The target was pyridoxal kinase from Diptera.

Target sequence: MAGATNADIKRVLSIQSHVVHGYVGNKVATYPLQLLGFDVDPLNSVQFSNHTGYKTFKGPVSNEKELATIFEGLEENELLPLYSHLLTGYIGNPLFLRQVGHILKKLRQANPGLVYVCDPVMGDNGQLYVPKELLPVYRDEIIPLADIITPNQFEVELLTEKEVRSEAAVWEAMEWFHQRGIKTVVISSSDLGQPGVLRAFLSQQNGPRLAIDIPKQGGKDLVFTGTGDLFASLFLAHSHGSKDIANVFEKTIASLQAVIKRTVASLPNGGNGPVKAAERELKLVQSKTEIEQPQVLLKAQRLN

Starting binder: VTYDRFRVVFDRRNNTILNLTAEDALHPSAWAAIAAIIAYPSDDDEDIITATVTYDRDTGTVTVERER

In silico complex, binder last:
């Protein structure tokens, strides 16, 4: 509508998974975005009983044709100009991912200021957990269209085809993305910190290079599903309309760490011993205050 | 070499995972297994496929073996 700026528009089309129980994909992304003042229109790639880290799961999977049909409904009702952001996370099908690229182009035609936040979910710690056929679609077709990407260390290595085992290699990889048009690259965690400490990195094209050291919570082997999805949604929200990317980075980490801390605190026996998958679900709703009012304790270090 | 193995029951008519389990704890590679079972060709009349899906963690290769 005439008279509105992109900073005034706060609506996210979020194309991610849905679970009935738990907090991954759209289920973990929607609540924080709503708390931070965004309308969220979730478009679910699946509807599963729970995430895939449980003993079993069931539910329907959406295909690229169903994605296209739903989006056509948004288009025919003239809703596309309402979106300030596209957010994508886990996508396990190359045709579905290509359809997302098509959708992005139409959203940008309707709103040239639309920001695409892409979490190129493909794997972690040297292990793929998507079909390898997704890699060339991300690298060659989708990533060049993104404004903000939030890969982990392993996904950076997959996309750039280079090992990232030093800080110098991190900045070289960040430049690889910037040369392809991506304005902001955030590596939400890496093993490049001191023992027991994760190190996150951010690079903005023609701007700051930042790092944050993040003490590990809940011991070295405790893993929580959906933290990447939560990171991307928080980063999207804080980055909208902000000129202080260091503060964006710090607030995102602050809220994420508060959710993880509360989740760890909820574990039986303090996380010592077996933990059921359901017991590891993020305490997202319980962390409302920490999401709305992030307490920044971990400061970004500027490295350029 | 490490493999993940899944038993998948898939309803092709409704594009629905009726059941997906592993012998050990599930690994995130279940997403690759979902993609593989959806793409699995069928030359019979059955709408329900029961298969063992094997995922090679090192290469990302997925193999589908229909149960008999």
């Amino acid at each position: 509508m005439a008279g509105a700026t992109n900073a005034d528009i706060k609506r996210v089309l979020s194309i991610q998974s849905h679970v009935v129980h738990g907090y991954v994909g759209n289920k973990v992304a929607t609540y924080p975005l709503q708390l931070l003042g965004f309308d969220v229109d979730p478009l679910n790639s699946v509807q599963f009983s729970n995430h895939t880290g449980y003993k079993t799961f069931k539910g329907p999977v959406s295909n690229e044709k169903e994605l296209a049909t739903i989006f056509e409904g948004l288009e025919e009702n003239e809703l596309l100009p309402l979106y300030s952001h596209l957010l994508t996370g886990y996508i396990g099908n190359p045709l579905f991912l290509r359809q997302v690229g098509h959708i992005l182009k139409k959203l940008r035609q309707a709103n040239p200021g639309l920001v695409y936040v892409c979490d190129p979910v493909m794997g972690d710690n040297g292990q793929l957990y998507v079909p390898k056929e997704l890699l060339p679609v991300y690298r060659d077709e989708i990533i060049p269209l993104a404004d903000i990407i939030t890969p982990n260390q392993f996904e950076v290595e997959l996309l750039t085809e280079k090992e990232v085992r030093s800080e110098a290699a991190v900045w070289e990889a960040m430049e690889w993305f910037h040369q392809r048009g991506i304005k902001t690259v955030v590596i939400s965690s890496s093993d490049l910190g001191q023992p027991g400490v994760l190190r996150a990195f951010l690079s903005q094209q023609n701007g700051p290079r930042l790092a944050i050291d993040i003490p590990k919570q809940g011991g070295k082997d405790l893993v929580f599903t959906g933290t990447g999805d939560l990171f991307a949604s928080l980063f999207l929200a804080h980055s909208h309309g902000s000129k202080d990317i260091a503060n964006v980075f710090e607030k995102t980490i602050a809220s994420l760490q508060a959710v993880i801390k509360r989740t760890v605190a909820s574990l039986p026996n303090g996380g010592n011993g077996p933990v059921k998958a359901a017991e590891r679900e993020l305490k997202l709703v319980q962390s409302k205050t920490e999401i709305e009012q992030p307490q920044v304790l971990l400061k970004a270090q500027r490295l350029n | 070499v490490t493999y993940d193995r899944f038993r998948v029951v898939f309803d092709r008519r409704n594009n629905t995972i009726l059941n997906l389990t592993a012998e050990d704890a599930l690994h995130p590679s279940a997403w690759a297994a979902i993609a593989a079972i959806i793409a699995y060709p069928s030359d019979d009349d059955e709408d329900i496929i029961t298969a063992t899906v094997t995922y090679d963690r090192d290469t990302g290769t997925v193999t589908v073996e229909r149960e008999r």

Every structure and binding outcome here is a prediction from a modelled interface, not a measurement.

The first mutant combined W31->G, A32->I and A35->F in the binder's helix: a probable improvement in binding. The binder's W31 had rested against target V46, F48, T52 and Y90 and hydrogen-bonded to T52, and glycine gave up nearly all of that. In exchange, I32 settled against target Y129 and V130, and F35 reached beyond target P131 to N93 and P94. The larger hydrophobic side chains may have outweighed the lost tryptophan, though no mutation was tested alone. This became the working design.

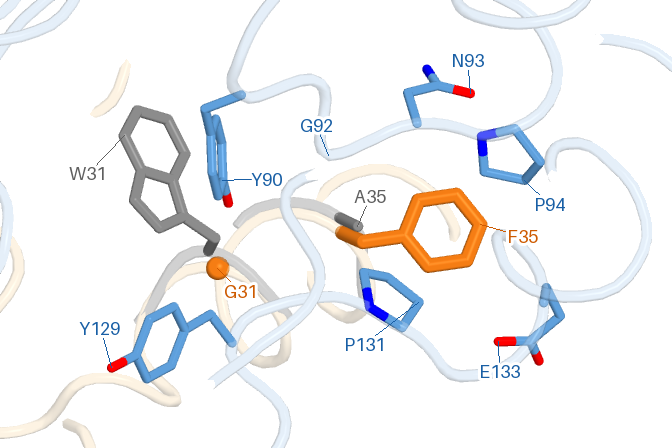
W31->G and A35->F near target Y90, N93, P94 and P131, with old side chains gray, new ones orange and target residues blue. Dashes in these pictures mark polar contacts in a single prediction; the description keeps to bonds found in a majority of the models.

A25->E, in the loop before the helix, rendered the binder far more potent in predicted binding. Alanine had only grazed target G53, whereas glutamate lay against target K55 and A277 and hydrogen-bonded to the A277 backbone. Binder T21, A22 and E23 also gained contacts with target K55. The longer, acidic side chain probably suited the lysine's surroundings and helped seat this stretch. It was carried forward.

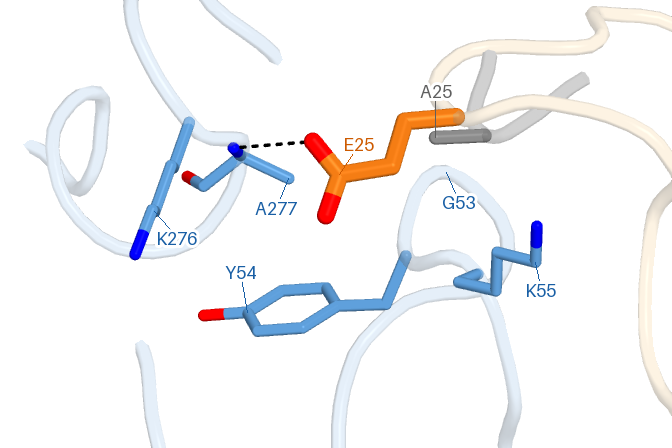
A25->E with target G53, Y54, K55, K276 and A277.

Carrying L20->K in its second strand, the binder was expected to attach far less firmly. Leucine had covered target F57 while its backbone hydrogen-bonded to target T56 and F57. With lysine, no reliable complex emerged, plausibly because a charge was poorly tolerated against that aromatic ring. The working design kept L20.

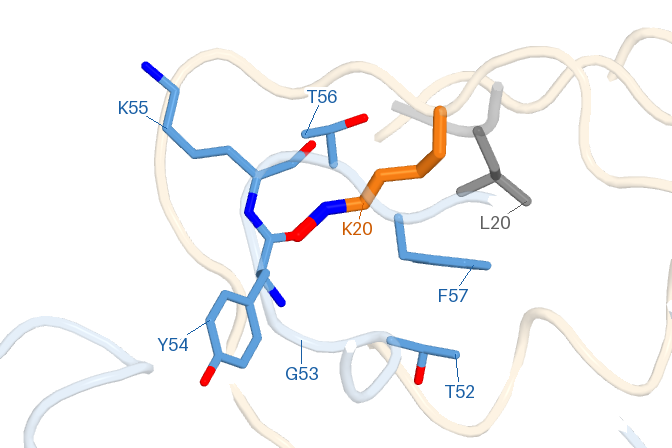
L20->K beside target T52, T56 and F57.

According to the prediction, the mutant with L18->M, N19->W and F35->I bound far worse than the working design. Binder N19 had hydrogen-bonded to target T56, and binder F35 had covered target N93, P94 and P131, while L18 had hardly participated. The mutant could not be placed with confidence, so the damage could not be traced to strand or helix. It was dropped.

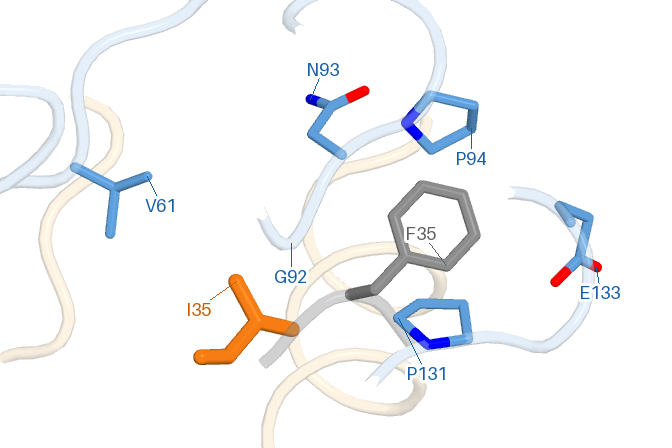
F35->I laid onto the earlier design's pose, near target N93, P94 and P131.

Relative to the working design, L20->I, P28->M and I32->A made a far poorer predicted binder. Binder I20 still touched target F57 but lost the backbone pairing with it, and binder N15 and N19 also lost hydrogen bonds. Binder M28 reached target T225 and T52, and binder A32 bonded through its backbone to target Y90. These gains apparently failed to offset a loosened strand, and none was kept.

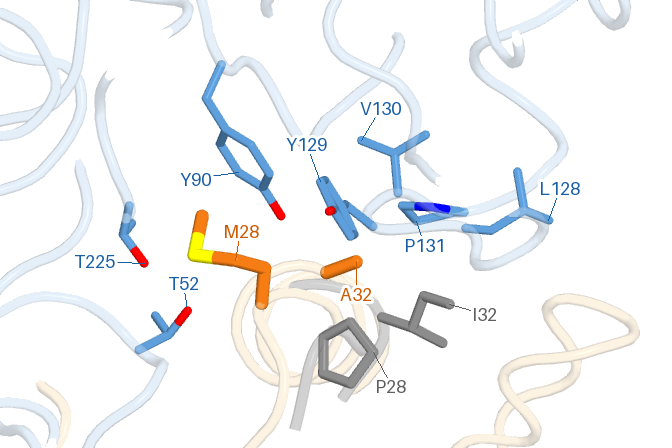
I32->A and P28->M with target T52, Y90, Y129, V130 and T225.

I17->Q, L20->K and A30->G in the binder greatly weakened modelled binding and left no dependable pose. Binder I17 had leaned on target F48, and binder L20 and A30 on target F57. Since L20->K had been very damaging alone, this discarded mutant said little about the other two mutations.

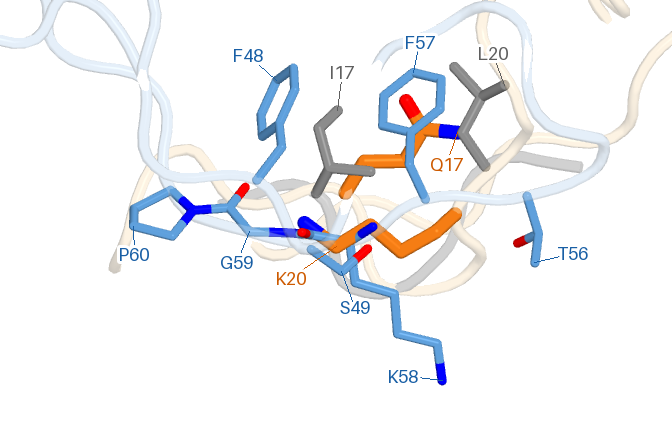
I17->Q and L20->K laid onto the earlier design's pose, near target F48, F57 and G59.

T16->S, L26->F and S29->R came next: a probable impairment, and a large one. Binder S16 kept contact with target P60 but not G59, and binder F26 kept its backbone bond to target G53 but no longer nestled against it. Binder R29 gained a hydrogen bond to the backbone of target L128, which lost contact with binder I32. No single change clearly explained so large a decline, and the working design stood.

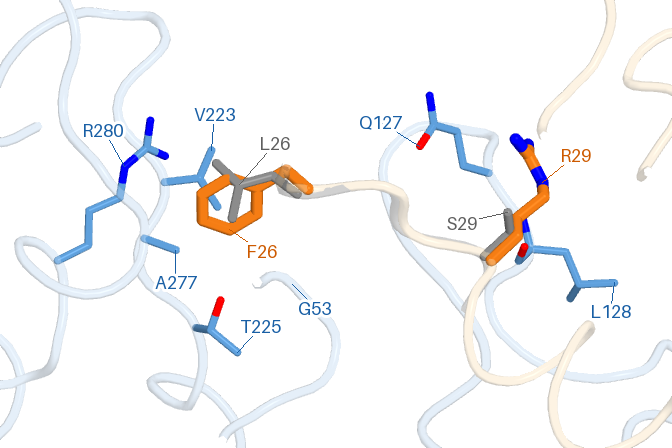
L26->F and S29->R with target G53, Q127, L128 and R280.

P28->A, S29->Q and I38->E rendered the binder much less potent in computed binding. Binder P28 had rested on target Y129 and binder I38 on target V61, and neither replacement held that contact; position 29 stayed peripheral. The pose shifted, and binder E25 let go of target K55 and A277. Losing nonpolar support at both ends of the helix may have let it slide. The mutant was set aside.

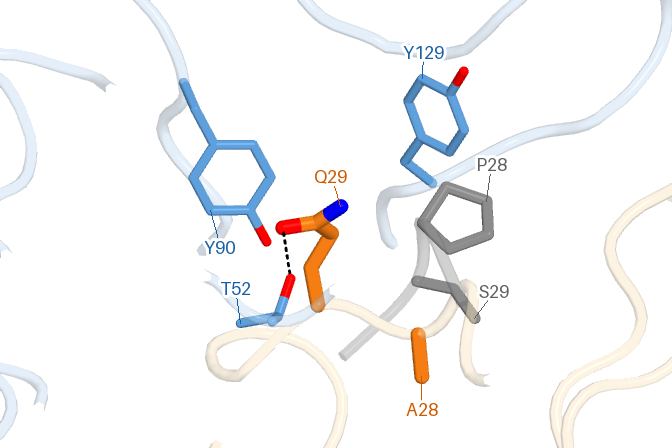
P28->A and S29->Q near target T52, Y90 and Y129, with the old binder laid onto the new pose.

With V1->M, L20->M and I34->V, the binder was predicted to attach less firmly. Position 1 stayed clear of the interface, and M20 reproduced leucine's contacts. The shorter V34, however, retained target F57 while losing target F48. Thinner coverage of this aromatic pair was a plausible cause, though methionine may have contributed. The working design was unchanged.

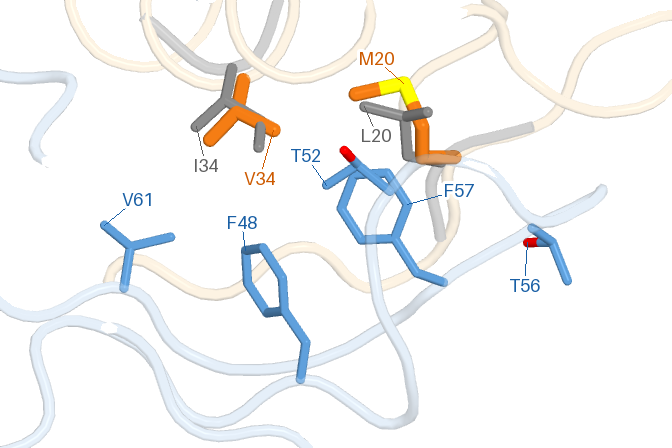
L20->M and I34->V with target F48, T56 and F57.

The mutant with L18->Y, E25->P and I34->Y was computed to bind far worse than the working design. It gave no trustworthy complex and was dropped. Proline removed the glutamate that had engaged target K55 and A277, while tyrosine may have been too bulky for isoleucine's place against target F48 and F57. Either could have been responsible, and L18->Y could not be excluded.

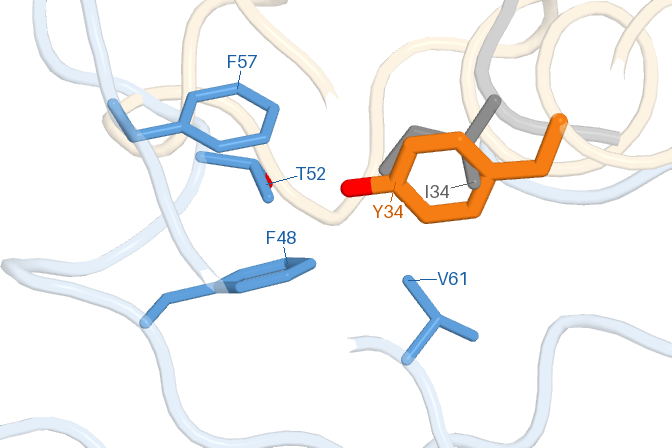
I34->Y laid onto the earlier design's pose, near target F48, T52, F57 and V61.

Compared with the working design, T16->Q, L26->M and R57->K made a poorer binder in the prediction. Binder Q16 still lay on target G59 and P60, binder K57 still met target Q127, and binder M26 added target A277 to leucine's contacts. The contacts did not explain the decline, and the mutations were not kept.

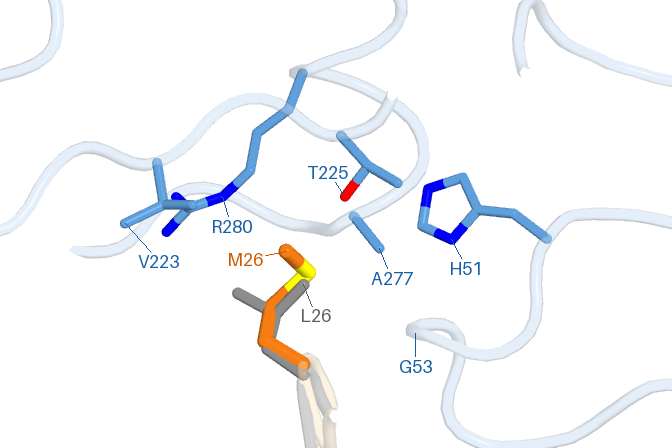
L26->M with target G53, A277 and R280.

L26->G, A39->E and T61->E in the binder strengthened predicted binding. Glycine gave up leucine's packing against target G53 and R280 but preserved the backbone bond to G53. Neither new glutamate made a lasting contact. Binder T21 gained a hydrogen bond to target T56, while binder E25 lost its bond to target A277. Glycine may have let the loop relax, or added negative charge may have suited the lysines around the site. All three entered the working design.

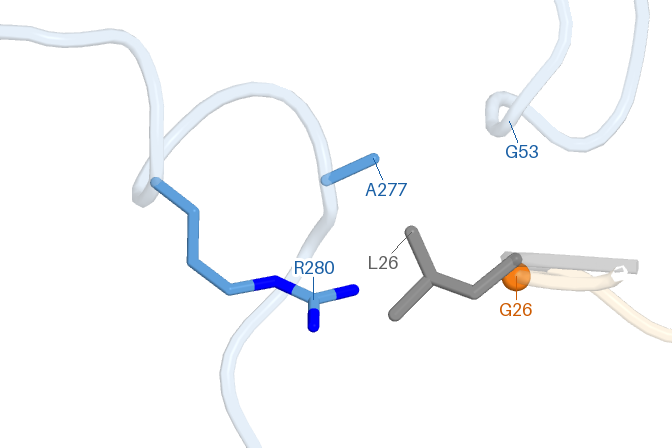
L26->G with target G53, A277 and R280.

I17->N and I34->N followed: probably a severe impairment. Both isoleucines had sat at the aromatic patch formed by target F48 and F57, and with asparagines the binder found no convincing placement. Polar amides were presumably poor partners for those rings, so both isoleucines stayed.

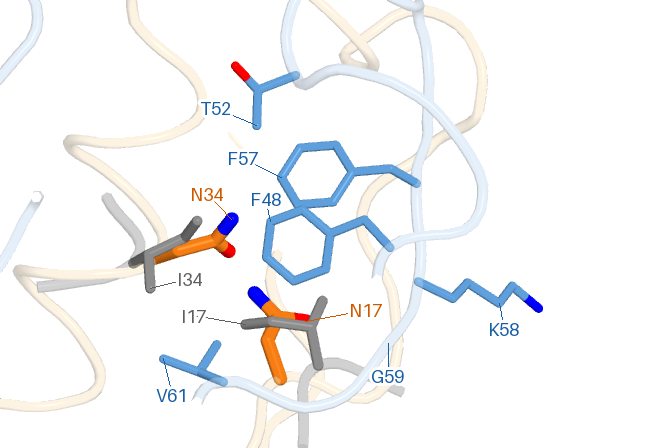
I34->N and I17->N laid onto the earlier design's pose, near target F48, F57 and G59.

I38->M left the binder neither more nor less potent in modelled binding. Methionine met target V61 as isoleucine had, although binder N15 lost some of its contact with that valine. The position appeared to tolerate another hydrophobic side chain of similar size, but the working design retained I38.

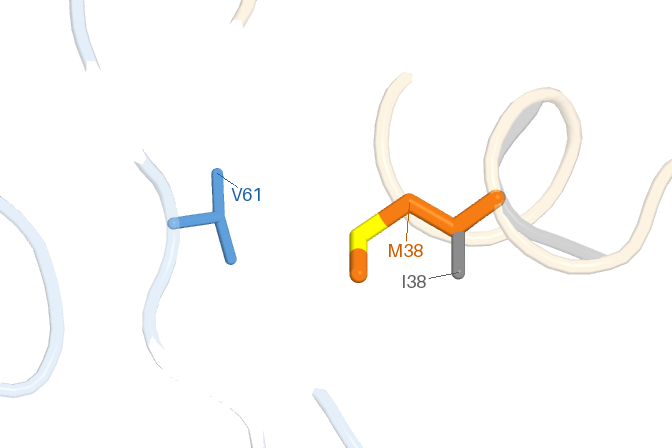
I38->M beside target V61.

Carrying L20->S, S29->Y and R57->N, the binder was expected to hold the target much less firmly. Binder S20 stayed paired with target F57 but lost its bond to target T56, and binder N19, A22 and E23 also lost hydrogen bonds. Binder Y29 and N57 both bonded to target Q127. As with the mutant containing L20->I, gains elsewhere seemed unable to make up for a disturbed strand, and nothing was carried forward.

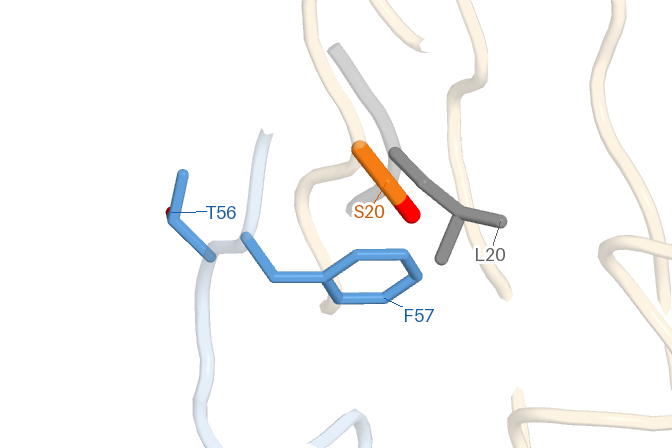
L20->S beside target T56 and F57.

By the prediction, the V62->Y mutant bound about as well as the working design. Neither side chain at this position in the fourth strand steadily touched the target. A salt bridge appeared between binder E61 and target K132, and binder F35 reached target E133, but binder E25 slipped off target A277. V62 was retained.

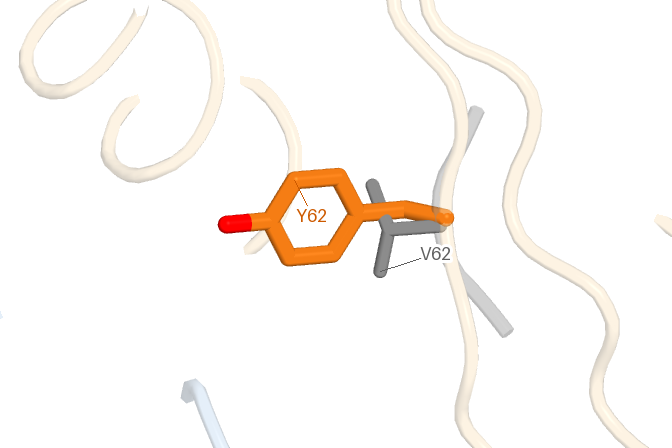
V62->Y, with no target residue close enough to be drawn.

Relative to the working design, H27->S and G60->E made a better predicted binder. Binder H27 had only brushed target T52 and G53, and serine just brushed T52. Binder E60 came within marginal reach of target L128 and K132, so attraction to the lysine was possible, but such faint contacts did not account for the gain. Both mutations were kept.

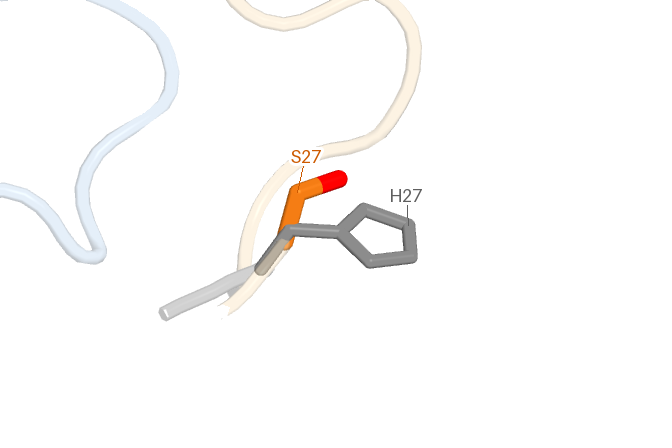
H27->S, with no target residue close enough to be drawn.

That mutant was the best design overall, predicted to bind far better than the start and modelled with a confident interface. It carried A25->E, L26->G, H27->S, W31->G, A32->I, A35->F, A39->E, G60->E and T61->E.

Final binder: VTYDRFRVVFDRRNNTILNLTAEDEGSPSAGIAIFAIIEYPSDDDEDIITATVTYDRDTEEVTVERER

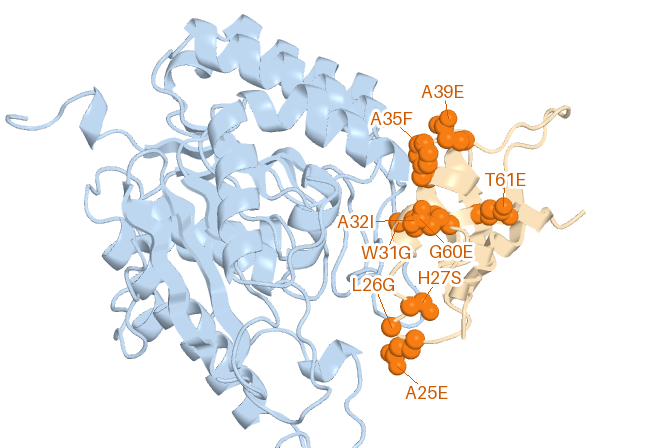
The whole final complex, with the target pale blue, the binder pale orange and side chains that differ from the start as orange spheres.

The predictions favored a binder whose second strand paired with the target's backbone: binder N15, I17, L20 and A22 with target V61, G59, F57 and K55, respectively. They also favored aliphatic side chains around target F48 and F57, namely leucine at binder position 20 and isoleucine at 17 and 34. Every mutant that altered one of these fared worse, although only L20->K was tested alone. In the binder's loop, glutamate at 25 beside target K55 was the clearest single gain, and position 26 needed no side chain to bond with target G53.

Along the binder's helix, the favored set was glycine at 31, isoleucine at 32 against target L128 to P131, phenylalanine at 35 against target N93, P94 and P131, and isoleucine or methionine at 38 against target V61. Peripheral glutamates accompanied further gains without being shown to cause them. The predictions argued most directly against lysine at binder position 20. On the weaker evidence of combined mutations, they also disfavored polar residues at 17, 34 or 38, replacing P28, enlarging S29, and trading the strand's hydrogen bonds for new contacts elsewhere.